# Redesigning a minibinder for a BLUF domain-containing protein

The target, a BLUF domain-containing protein from Pseudomonadota: MKYIIYVSQAHAPFSTEKLADLLGRSRSRNTKEEITGLLLYRYSDDFDKGYFIQAIEGPDEALDDLWSRISDDPRHHTIVTLAEGTEDERMFPNWSMGFKNVEPGELANVPGFADIDKDSFWQDLESGGMPEAPDLLRGFAGDL

The starting binder, 64 residues long: MSEDFKEKLEQIKKKAKNNGKSLAYVIFAILRLILKYMDKMDEEDFAEFIKDARELFKEVKEAQ

Modelled complex:
């Protein structure tokens, strides 16, 4: 399995409608291509900036094709890879996408949506073998 | 600012090594830390932050 983790800046803040559309298209494609991962989006009213952070993993060709599309996507810029490599096992095998935004409740009905401010998201992640992560992430979401 | 971030990165590294935390845990912890500090950094702080985070990912992966 190949994986890539990156951060980027949105050219303009993403509306809830645009985030839901992005999630739906990504989830459909990822299922067909055996890609799993995490998409986080943060919007700051104070700075009028949106940020993407994504971890993706999957078969080499499928991931390379996805990375090419991500790299060429004009909806974000300043794309910086944090880590890449190969692993024998998936890090996020039961993975759903998560968003951090100003109105998280509006995304609750989107299939595959995970609201990182909710306890249920962290409980689901904890079942994936990271018992310490929920405590750290809850504190981080609140006031780390 | 960068000093506070570096201290939190070091805490993540120590916790991962001492408690046997997975690479996924470290990745997730670093990503959430980035979310907290990203909009409070100038370009110089951001570049140093990214450099430090990349080094931490390498160290944790090599320890696996």
């Amino acid at each position: 399995m190949k994986y890539i983790i990156y951060v980027s800046q949105a050219h303009a803040p993403f509306s809830t409608e645009k985030l839901a559309d992005l999630l739906g298209r990504s989830r459909s494609r990822n299922t067909k291509e055996e890609i799993t991962g995490l998409l986080l989006y943060r919007y700051s009213d104070d700075f009028d900036k949106g940020y993407f952070i994504q971890a993706i993993e999957g078969p080499d060709e499928a991931l390379d094709d996805l990375w090419s599309r991500i790299s060429d996507d004009p909806r974000h810029h300043t794309i910086v890879t944090l880590a890449e490599g190969t692993e024998d096992e998936r890090m996020f095998p039961n993975w759903s996408m998560g968003f951090k935004n100003v109105e998280p409740g509006e995304l609750a009905n989107v299939p595959g949506f995970a609201d990182i401010d909710k306890d249920s998201f962290w409980q689901d992640l904890e079942s994936g073998g990271m018992p310490e992560a929920p405590d750290l992430l809850r504190g981080f979401a609140g006031d780390l | 600012m960068s000093e506070d971030f570096k201290e939190k990165l070091e805490q993540i590294k120590k916790k991962a090594k001492n408690n046997g935390k997975s690479l996924a845990y470290v990745i997730f912890a670093i990503l959430r830390l980035i979310l907290k500090y990203m909009d409070k950094m100038d370009e110089e702080d951001f570049a140093e932050f990214i450099k430090d985070a990349r080094e931490l990912f390498k160290e944790v992966k090599e320890a696996q």

The target site combined a largely hydrophobic sheet surface (Ile5, Val7, Tyr51, Ile53, Val80, Leu82), a loop bearing Met91 and Phe92, and a helix bearing Asp119 and Trp122. The binder met it with helices 2 and 3 and the loop between them.

All structures and binding outcomes here were computed, not measured. Each variant was made from the parent sequence, the best design up to that point, and only changes that improved on it were carried forward.

## Ile34Met + Arg54Asn

Binder Ile34 rested on target Ile53, while Arg54 touched target Leu82 and hydrogen-bonded to the Thr81 backbone. Predicted affinity following these changes turned out lower. The complex could not be modelled reliably, so no new contacts were available to explain the loss.

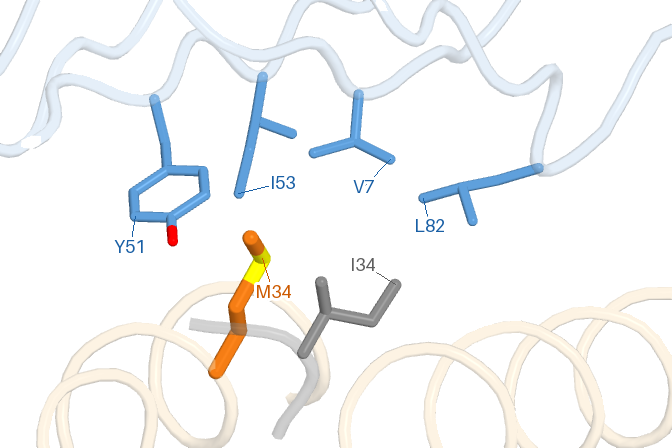
Ile34Met beside target Val7, Tyr51, Ile53 and Leu82, with the old side chain in gray, the new one in orange and target residues in blue. The close-ups each come from a single predicted structure, whose polar contacts are dashed; the discussion ignores those that don't recur across predictions.

## Arg32Tyr + Arg54Leu

Arg32 lay against target Trp122 and Phe140, and Arg54 against target Thr81 and Leu82. Given these changes, predicted binding dropped. The binder's placement was again uncertain. Both variants so far had removed Arg54, hinting that it mattered, though neither changed it alone.

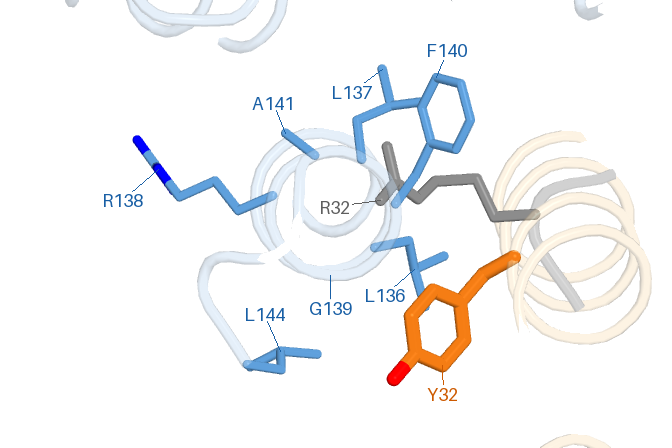
Arg32Tyr near target Leu136, Leu137 and Phe140.

## Lys15Arg + Asp39Asn

Lys15, in helix 1, had no lasting target contact. Asp39, in the loop, formed a salt bridge with target Arg42 and a hydrogen bond with Ser44. The pair rendered the binder about as potent as before in the prediction. Asn39 still touched target Ser44 without either polar bond, suggesting that those bonds contributed little.

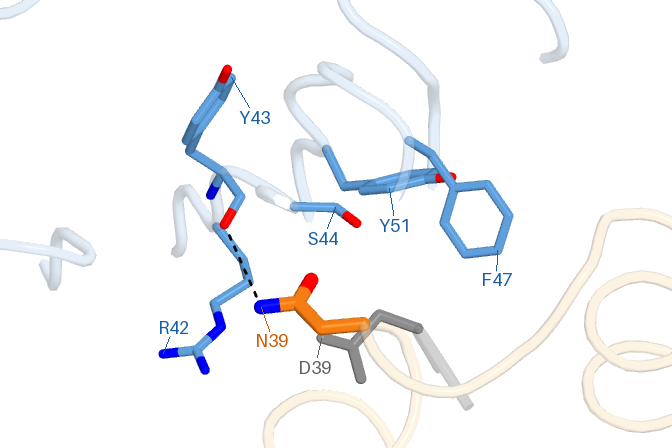
Asp39Asn beside target Arg42, Ser44 and Phe47.

## Met38Ile + Asp39Pro

Met38 ended helix 2 against target Tyr51, next to Asp39 and its bonds to target Arg42 and Ser44. All told, this variant was predicted to bind more strongly, and it became the parent sequence.

Ile38 touched target Arg42 as well as Tyr51. Pro39 leaned on target Arg42 and Ser44, with a backbone hydrogen bond to the latter. These less flexible residues may have steadied the turn out of the helix.

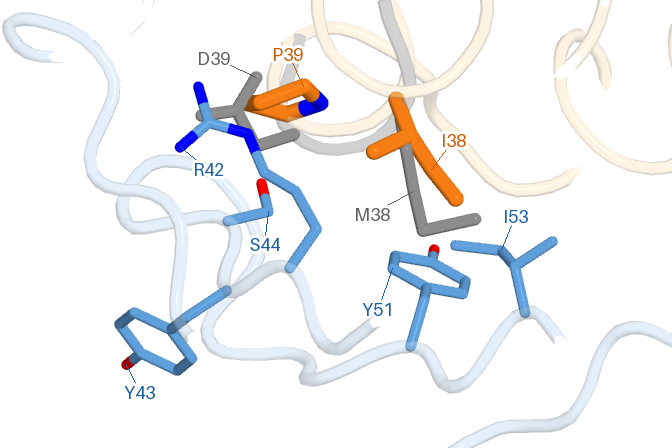
Met38Ile + Asp39Pro near target Arg42, Ser44 and Tyr51, with the old binder overlaid on the new pose.

## Ala24Arg + Phe28Ile

In helix 2, Ala24 touched target Met91, and Phe28 now sat against target Phe92, Trp95 and Met130. With these changes, the binder's modelled hold tightened, and both were kept.

The binder shifted, and Arg24 hydrogen-bonded to the target backbone at Met91, Leu125 and Glu126. Ile28 settled among target Phe92, Trp122, Leu125 and Glu126. Arginine can reach carbonyls that alanine cannot, and the smaller residue at 28 may have allowed the new seating.

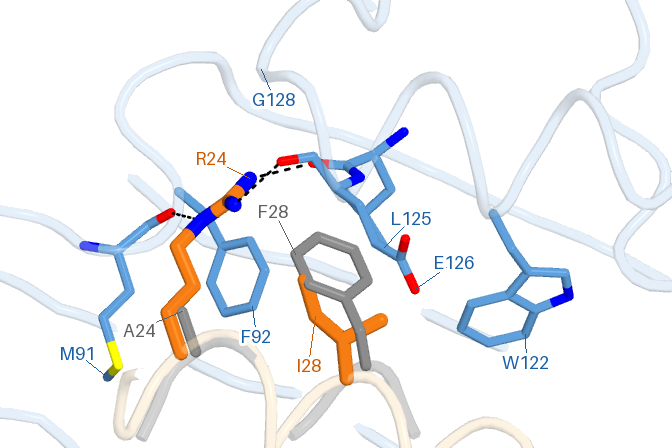
Ala24Arg + Phe28Ile near target Met91, Phe92, Trp122, Leu125 and Glu126, with the old binder overlaid on the new pose.

## Glu3Arg + Ala47Val

Neither Glu3 in helix 1 nor Ala47 in helix 3 consistently met the target. Computed affinity turned out higher, giving a new parent sequence. Arg3 stayed clear, while Val47 grazed target Thr78 and Val80. The benefit may have been indirect, since binder Ile27 and Ile30 now reached target Leu82, and Glu43 hydrogen-bonded to target Thr78.

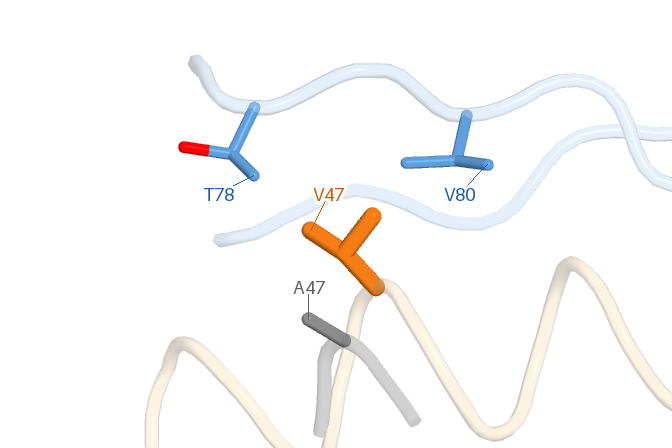
Ala47Val beside target Thr78 and Val80.

## Asp4Arg + Glu43Asp

Asp4 lay outside the interface, and Glu43 held that hydrogen bond to target Thr78. Predicted binding dropped. The shorter Asp43 paired with target Lys49 instead, and binder Ile27 and Ile30 left target Leu82. That lost packing could account for the decline, but either change might have caused it.

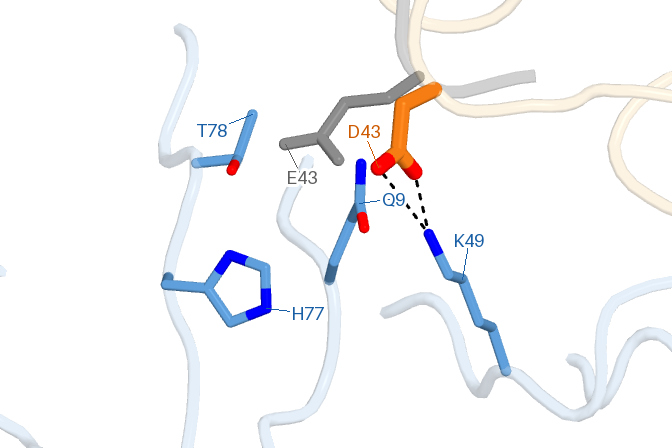
Glu43Asp among target Gln9, Lys49, His77 and Thr78.

## Arg24Leu + Arg32Lys

Arg24 bonded to the target backbone, while Arg32 now lay on target Trp122 and formed a salt bridge with Asp119. These changes left the binder's predicted potency about the same.

Leu24 touched target Met91, Phe92 and Glu126, and Lys32 kept only the Trp122 contact. Hydrophobic packing and a new salt bridge from binder Arg54 to target Glu84 may have offset the missing polar bonds.

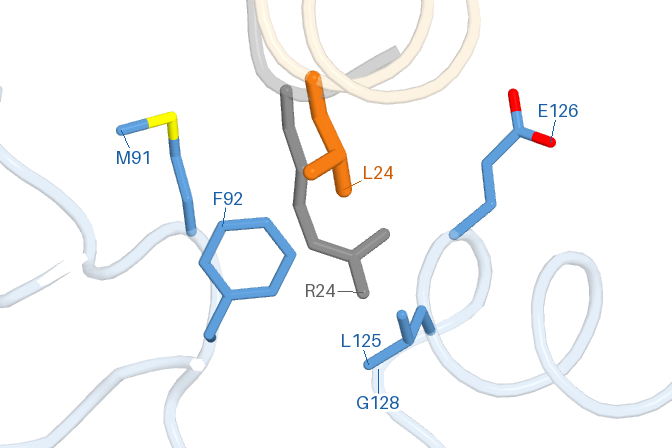
Arg24Leu beside target Met91, Phe92 and Glu126.

## Arg32Val + Phe46His

Arg32 engaged target Asp119 and Trp122, and Phe46, in helix 3, covered target Val7, Ser8, Gln9, Tyr51 and Thr78. All told, this variant was predicted to bind far more weakly.

In a shifted pose, Val32 met target Trp122 and Leu137, His46 retained only target Tyr51, and Arg24 lost its bonds to the target helix. A smaller, more polar ring probably suited the sheet poorly, although losing Arg32 may also have hurt.

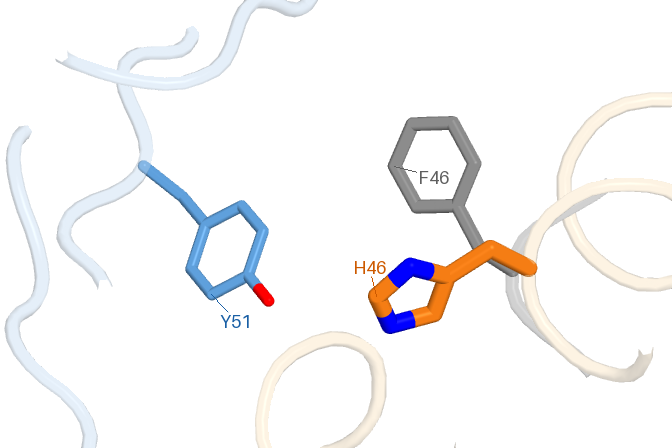
Phe46His beside target Tyr51, with the old binder overlaid on the new pose.

## Met41Leu + Asp42Asn

In the binder's loop, Met41 brushed target Phe47 and Tyr51, and Asp42 rested on Phe47. The modelled hold tightened, and this variant became the parent sequence. Leu41 and Asn42 touched the same partners as their predecessors, so the contacts did not explain the gain.

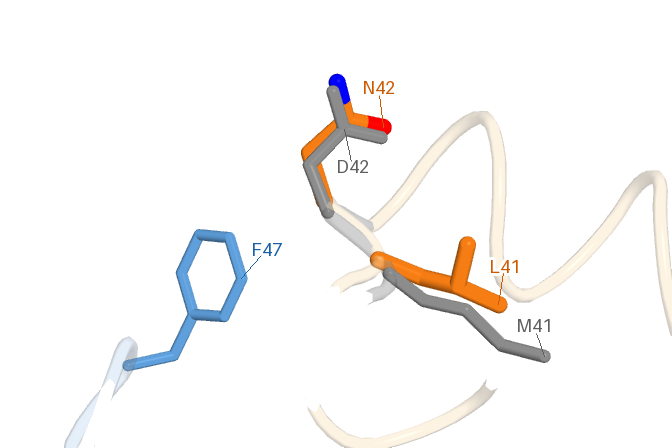
Met41Leu + Asp42Asn beside target Phe47.

## Ile38Val + Ala53Phe

Ile38 sat on target Tyr51, and Ala53 only just reached target Leu82. Predicted affinity turned out far lower. Val38 kept its partner, and Phe53 pressed on Leu82, but binder Leu31 lost target Trp122. The bulky ring may have disturbed how the helices lay, or valine may have filled its space less well.

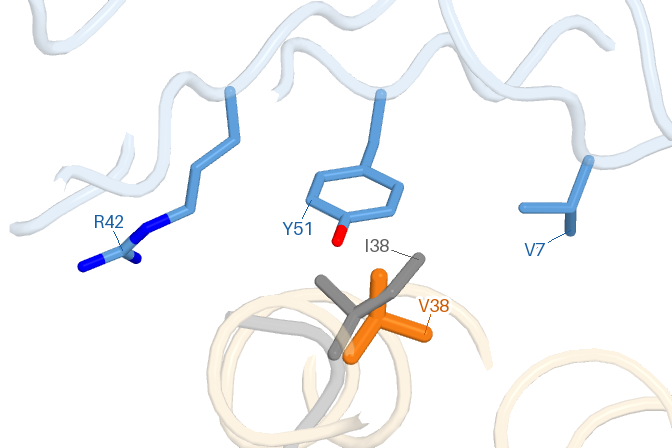
Ile38Val near target Val7, Arg42 and Tyr51.

## Arg32Tyr + Ile50Leu

Arg32 contacted target Asp119 and Trp122, while Ile50 lay on target Val7 and Val80. Computed binding dropped sharply.

Leu50 added target Leu82, but Tyr32 moved to target Phe113, Leu136 and Phe140. The binder shifted, separating Ile28 from target Trp122 and Glu126. The tyrosine may have drawn helix 2 toward a different hydrophobic patch.

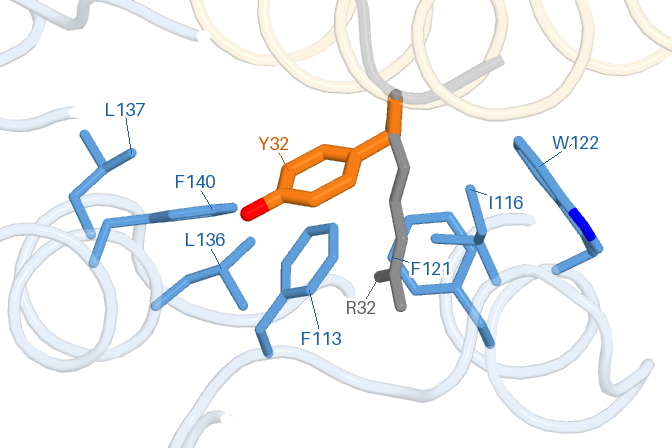
Arg32Tyr among target Phe113, Trp122, Leu136 and Phe140, with the old binder overlaid on the new pose.

## Ile38Val + Phe46Ile

Ile38 and Phe46 shared target Tyr51, with Phe46 also spanning target Val7, Ser8, Gln9 and Thr78. The changes rendered the binder less potent in the prediction. Both new residues touched only Tyr51. As with histidine earlier, reduced coverage at 46 was a likely cost, though Val38 had also appeared in another weaker design.

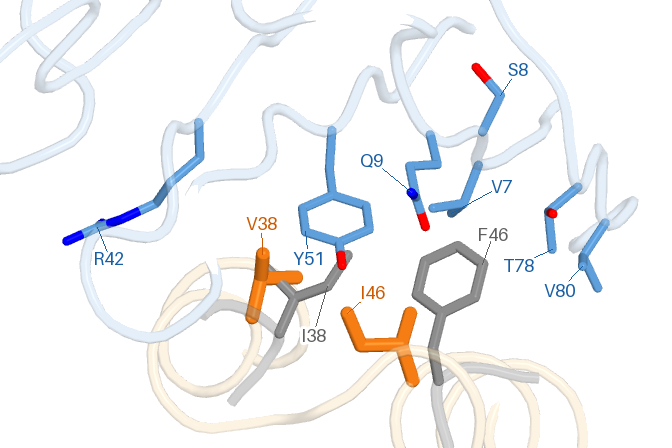
Ile38Val + Phe46Ile near target Val7, Gln9, Tyr51 and Thr78.

## Lys15Arg + Leu56Val

Neither Lys15 nor Leu56, in helix 3, had a regular partner on the target. Overall, this variant was predicted to bind much like the parent sequence. Both replacements stayed off the interface, and a salt bridge gained between binder Arg54 and target Glu84 brought no clear benefit.

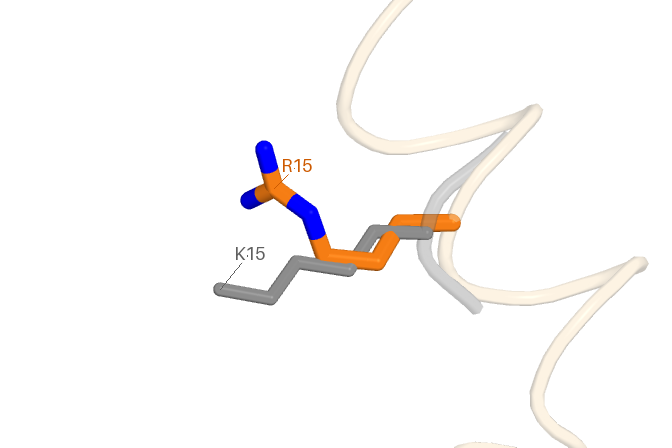
Lys15Arg, with no target residue near enough to show.

## Arg32Met + Asn42Phe + Glu43Tyr + Val47Leu

Arg32 met target Asp119 and Trp122, while binder Asn42, Glu43 and Val47 contacted target Phe47, Thr78 and Val80, respectively. With these changes, the modelled hold loosened greatly.

Met32 lay among target Leu40, Phe121, Trp122 and Phe140. Phe42 reached the patch around target Tyr51, Tyr43 met target Phe47, and Leu47 lost contact. The added hydrophobic groups seemingly favored a different pose, which cost Arg24 its bonds to the target helix.

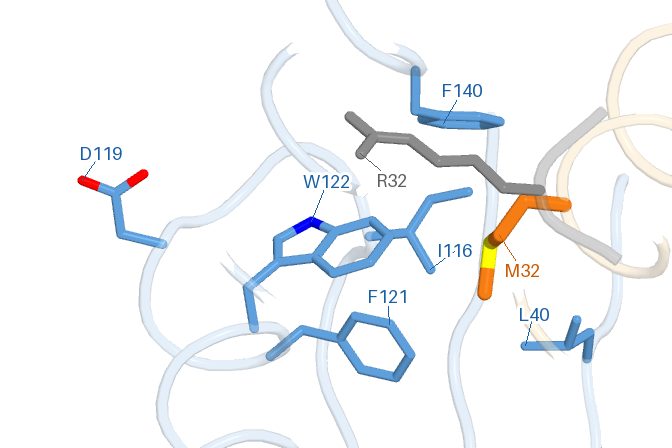
Arg32Met among target Leu40, Asp119, Phe121, Trp122 and Phe140.

## Lys13Gly + Leu31Ile

Lys13 sat off the interface in helix 1, and Leu31 bridged target Ile53 and Trp122. Predicted affinity turned out essentially unchanged. Gly13 stayed clear and Ile31 kept both partners, suggesting that either branched hydrophobic side chain fitted at 31.

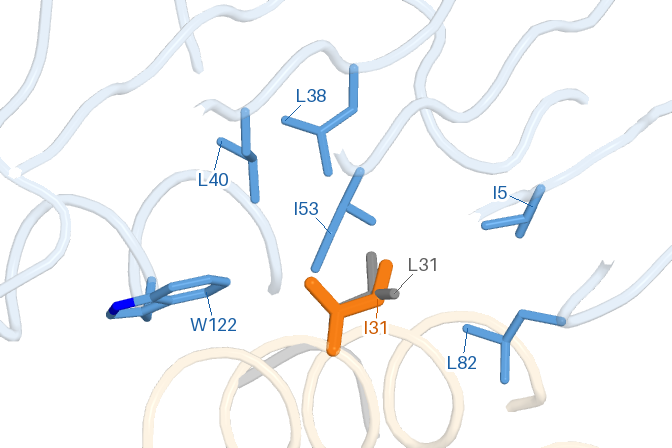
Leu31Ile near target Leu40, Ile53 and Trp122.

## Lys40Arg + Lys51Met

Binder Lys40 skimmed target Phe47, and Lys51 skimmed target Val80. Computed binding stayed about level. Arg40 lightly touched target Ser44, Asp46 and Phe47, and Met51 remained at the edge of Val80. These contacts were probably too glancing to add much.

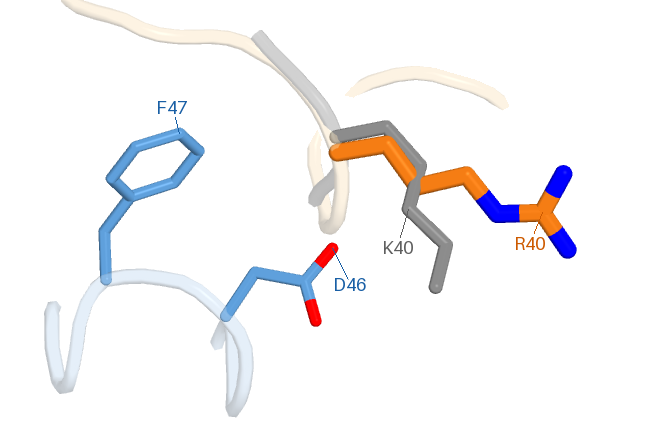
Lys40Arg beside target Asp46 and Phe47.

## Leu31Ile + Lys40Tyr + Glu43Asp + Glu62Asp

Leu31 touched target Ile53 and Trp122, Lys40 grazed target Phe47, Glu43 bonded to target Thr78, and Glu62 had no stable partner. Together the changes rendered the binder more potent in the prediction, and all were carried forward.

Ile31 kept its contacts, Tyr40 brushed target Arg42, Asp46 and Phe47, and Asp62 stayed clear. Asp43 formed a salt bridge with target Lys49 and a hydrogen bond with Gln9. The earlier Asp43 variant had lacked that hydrogen bond and lost packing on target Leu82, so aspartate's value may have depended on its surroundings.

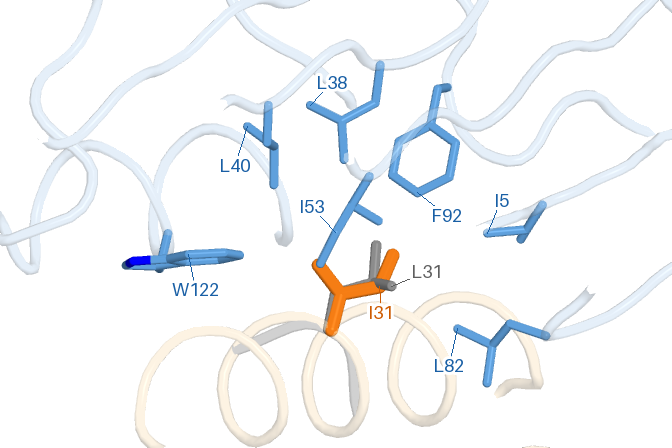
Leu31Ile among target Ile5, Ile53, Phe92 and Trp122.

## Ile27Phe + Ile28Tyr + Tyr40Phe + Ala53Met

Ile27 nestled against target Ile5, Leu82 and Phe92, and Ile28 against target Phe92, Trp122, Leu125 and Glu126. Binder Tyr40 and Ala53 made only light contacts. All told, this variant was predicted to bind more weakly.

Phe27 traded target Leu82 and Phe92 for Tyr3 and Met91, and Tyr28 traded target Trp122 for Leu38. Phe40 and Met53 remained peripheral. Binder Ile30 and Ile31 also lost contacts with the sheet, suggesting that the rings were too bulky for helix 2 to lie flush.

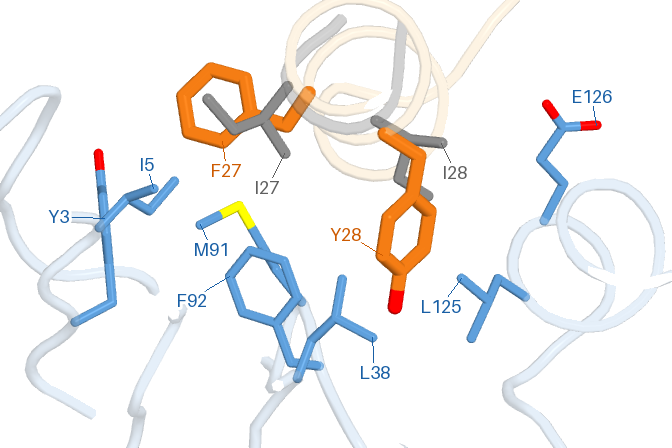
Ile27Phe + Ile28Tyr near target Tyr3, Ile5, Leu38, Met91 and Phe92.

## What this target wants from a binder

The best design was the Leu31Ile + Lys40Tyr + Glu43Asp + Glu62Asp variant, predicted to bind far better than the start and modelled with a confident interface. It had inherited Glu3Arg, Ala24Arg, Phe28Ile, Met38Ile, Asp39Pro, Met41Leu, Asp42Asn and Ala47Val.

Its sequence: MSRDFKEKLEQIKKKAKNNGKSLRYVIIAIIRLILKYIPYLNDEDFVEFIKDARELFKEVKDAQ

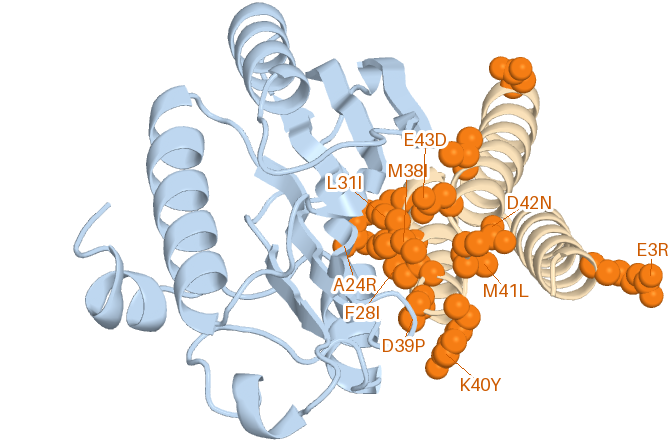
The final complex, with the target in pale blue, the binder in pale orange and side chains that differ from the start as orange spheres.

Because changes always came in groups, lessons about single positions are inferences. The predictions favored an aliphatic face on helix 2, with binder Ile27, Ile28, Ile30, Ile31, Ile34, Leu35 and Ile38 covering the target's sheet, Phe92 and Trp122. Arg24 reached the target backbone, though leucine was tolerated. Position 32 appeared to need a long, positively charged side chain, since lysine was tolerated while every variant with tyrosine, valine or methionine fared worse.

The favored loop placed Pro39 against target Arg42 and Ser44. On helix 3, Phe46 supplied a broad ring beside target Tyr51, Ile50 covered the hydrophobic strands, and Arg54 bonded to target Thr81 and Glu84.

The predictions argued against aromatic bulk at binder positions 27, 28 and 53, smaller side chains at 38 and 46, and removing Arg54. They favored keeping both helices seated on the site over reaching for new hydrophobic contacts that displaced them.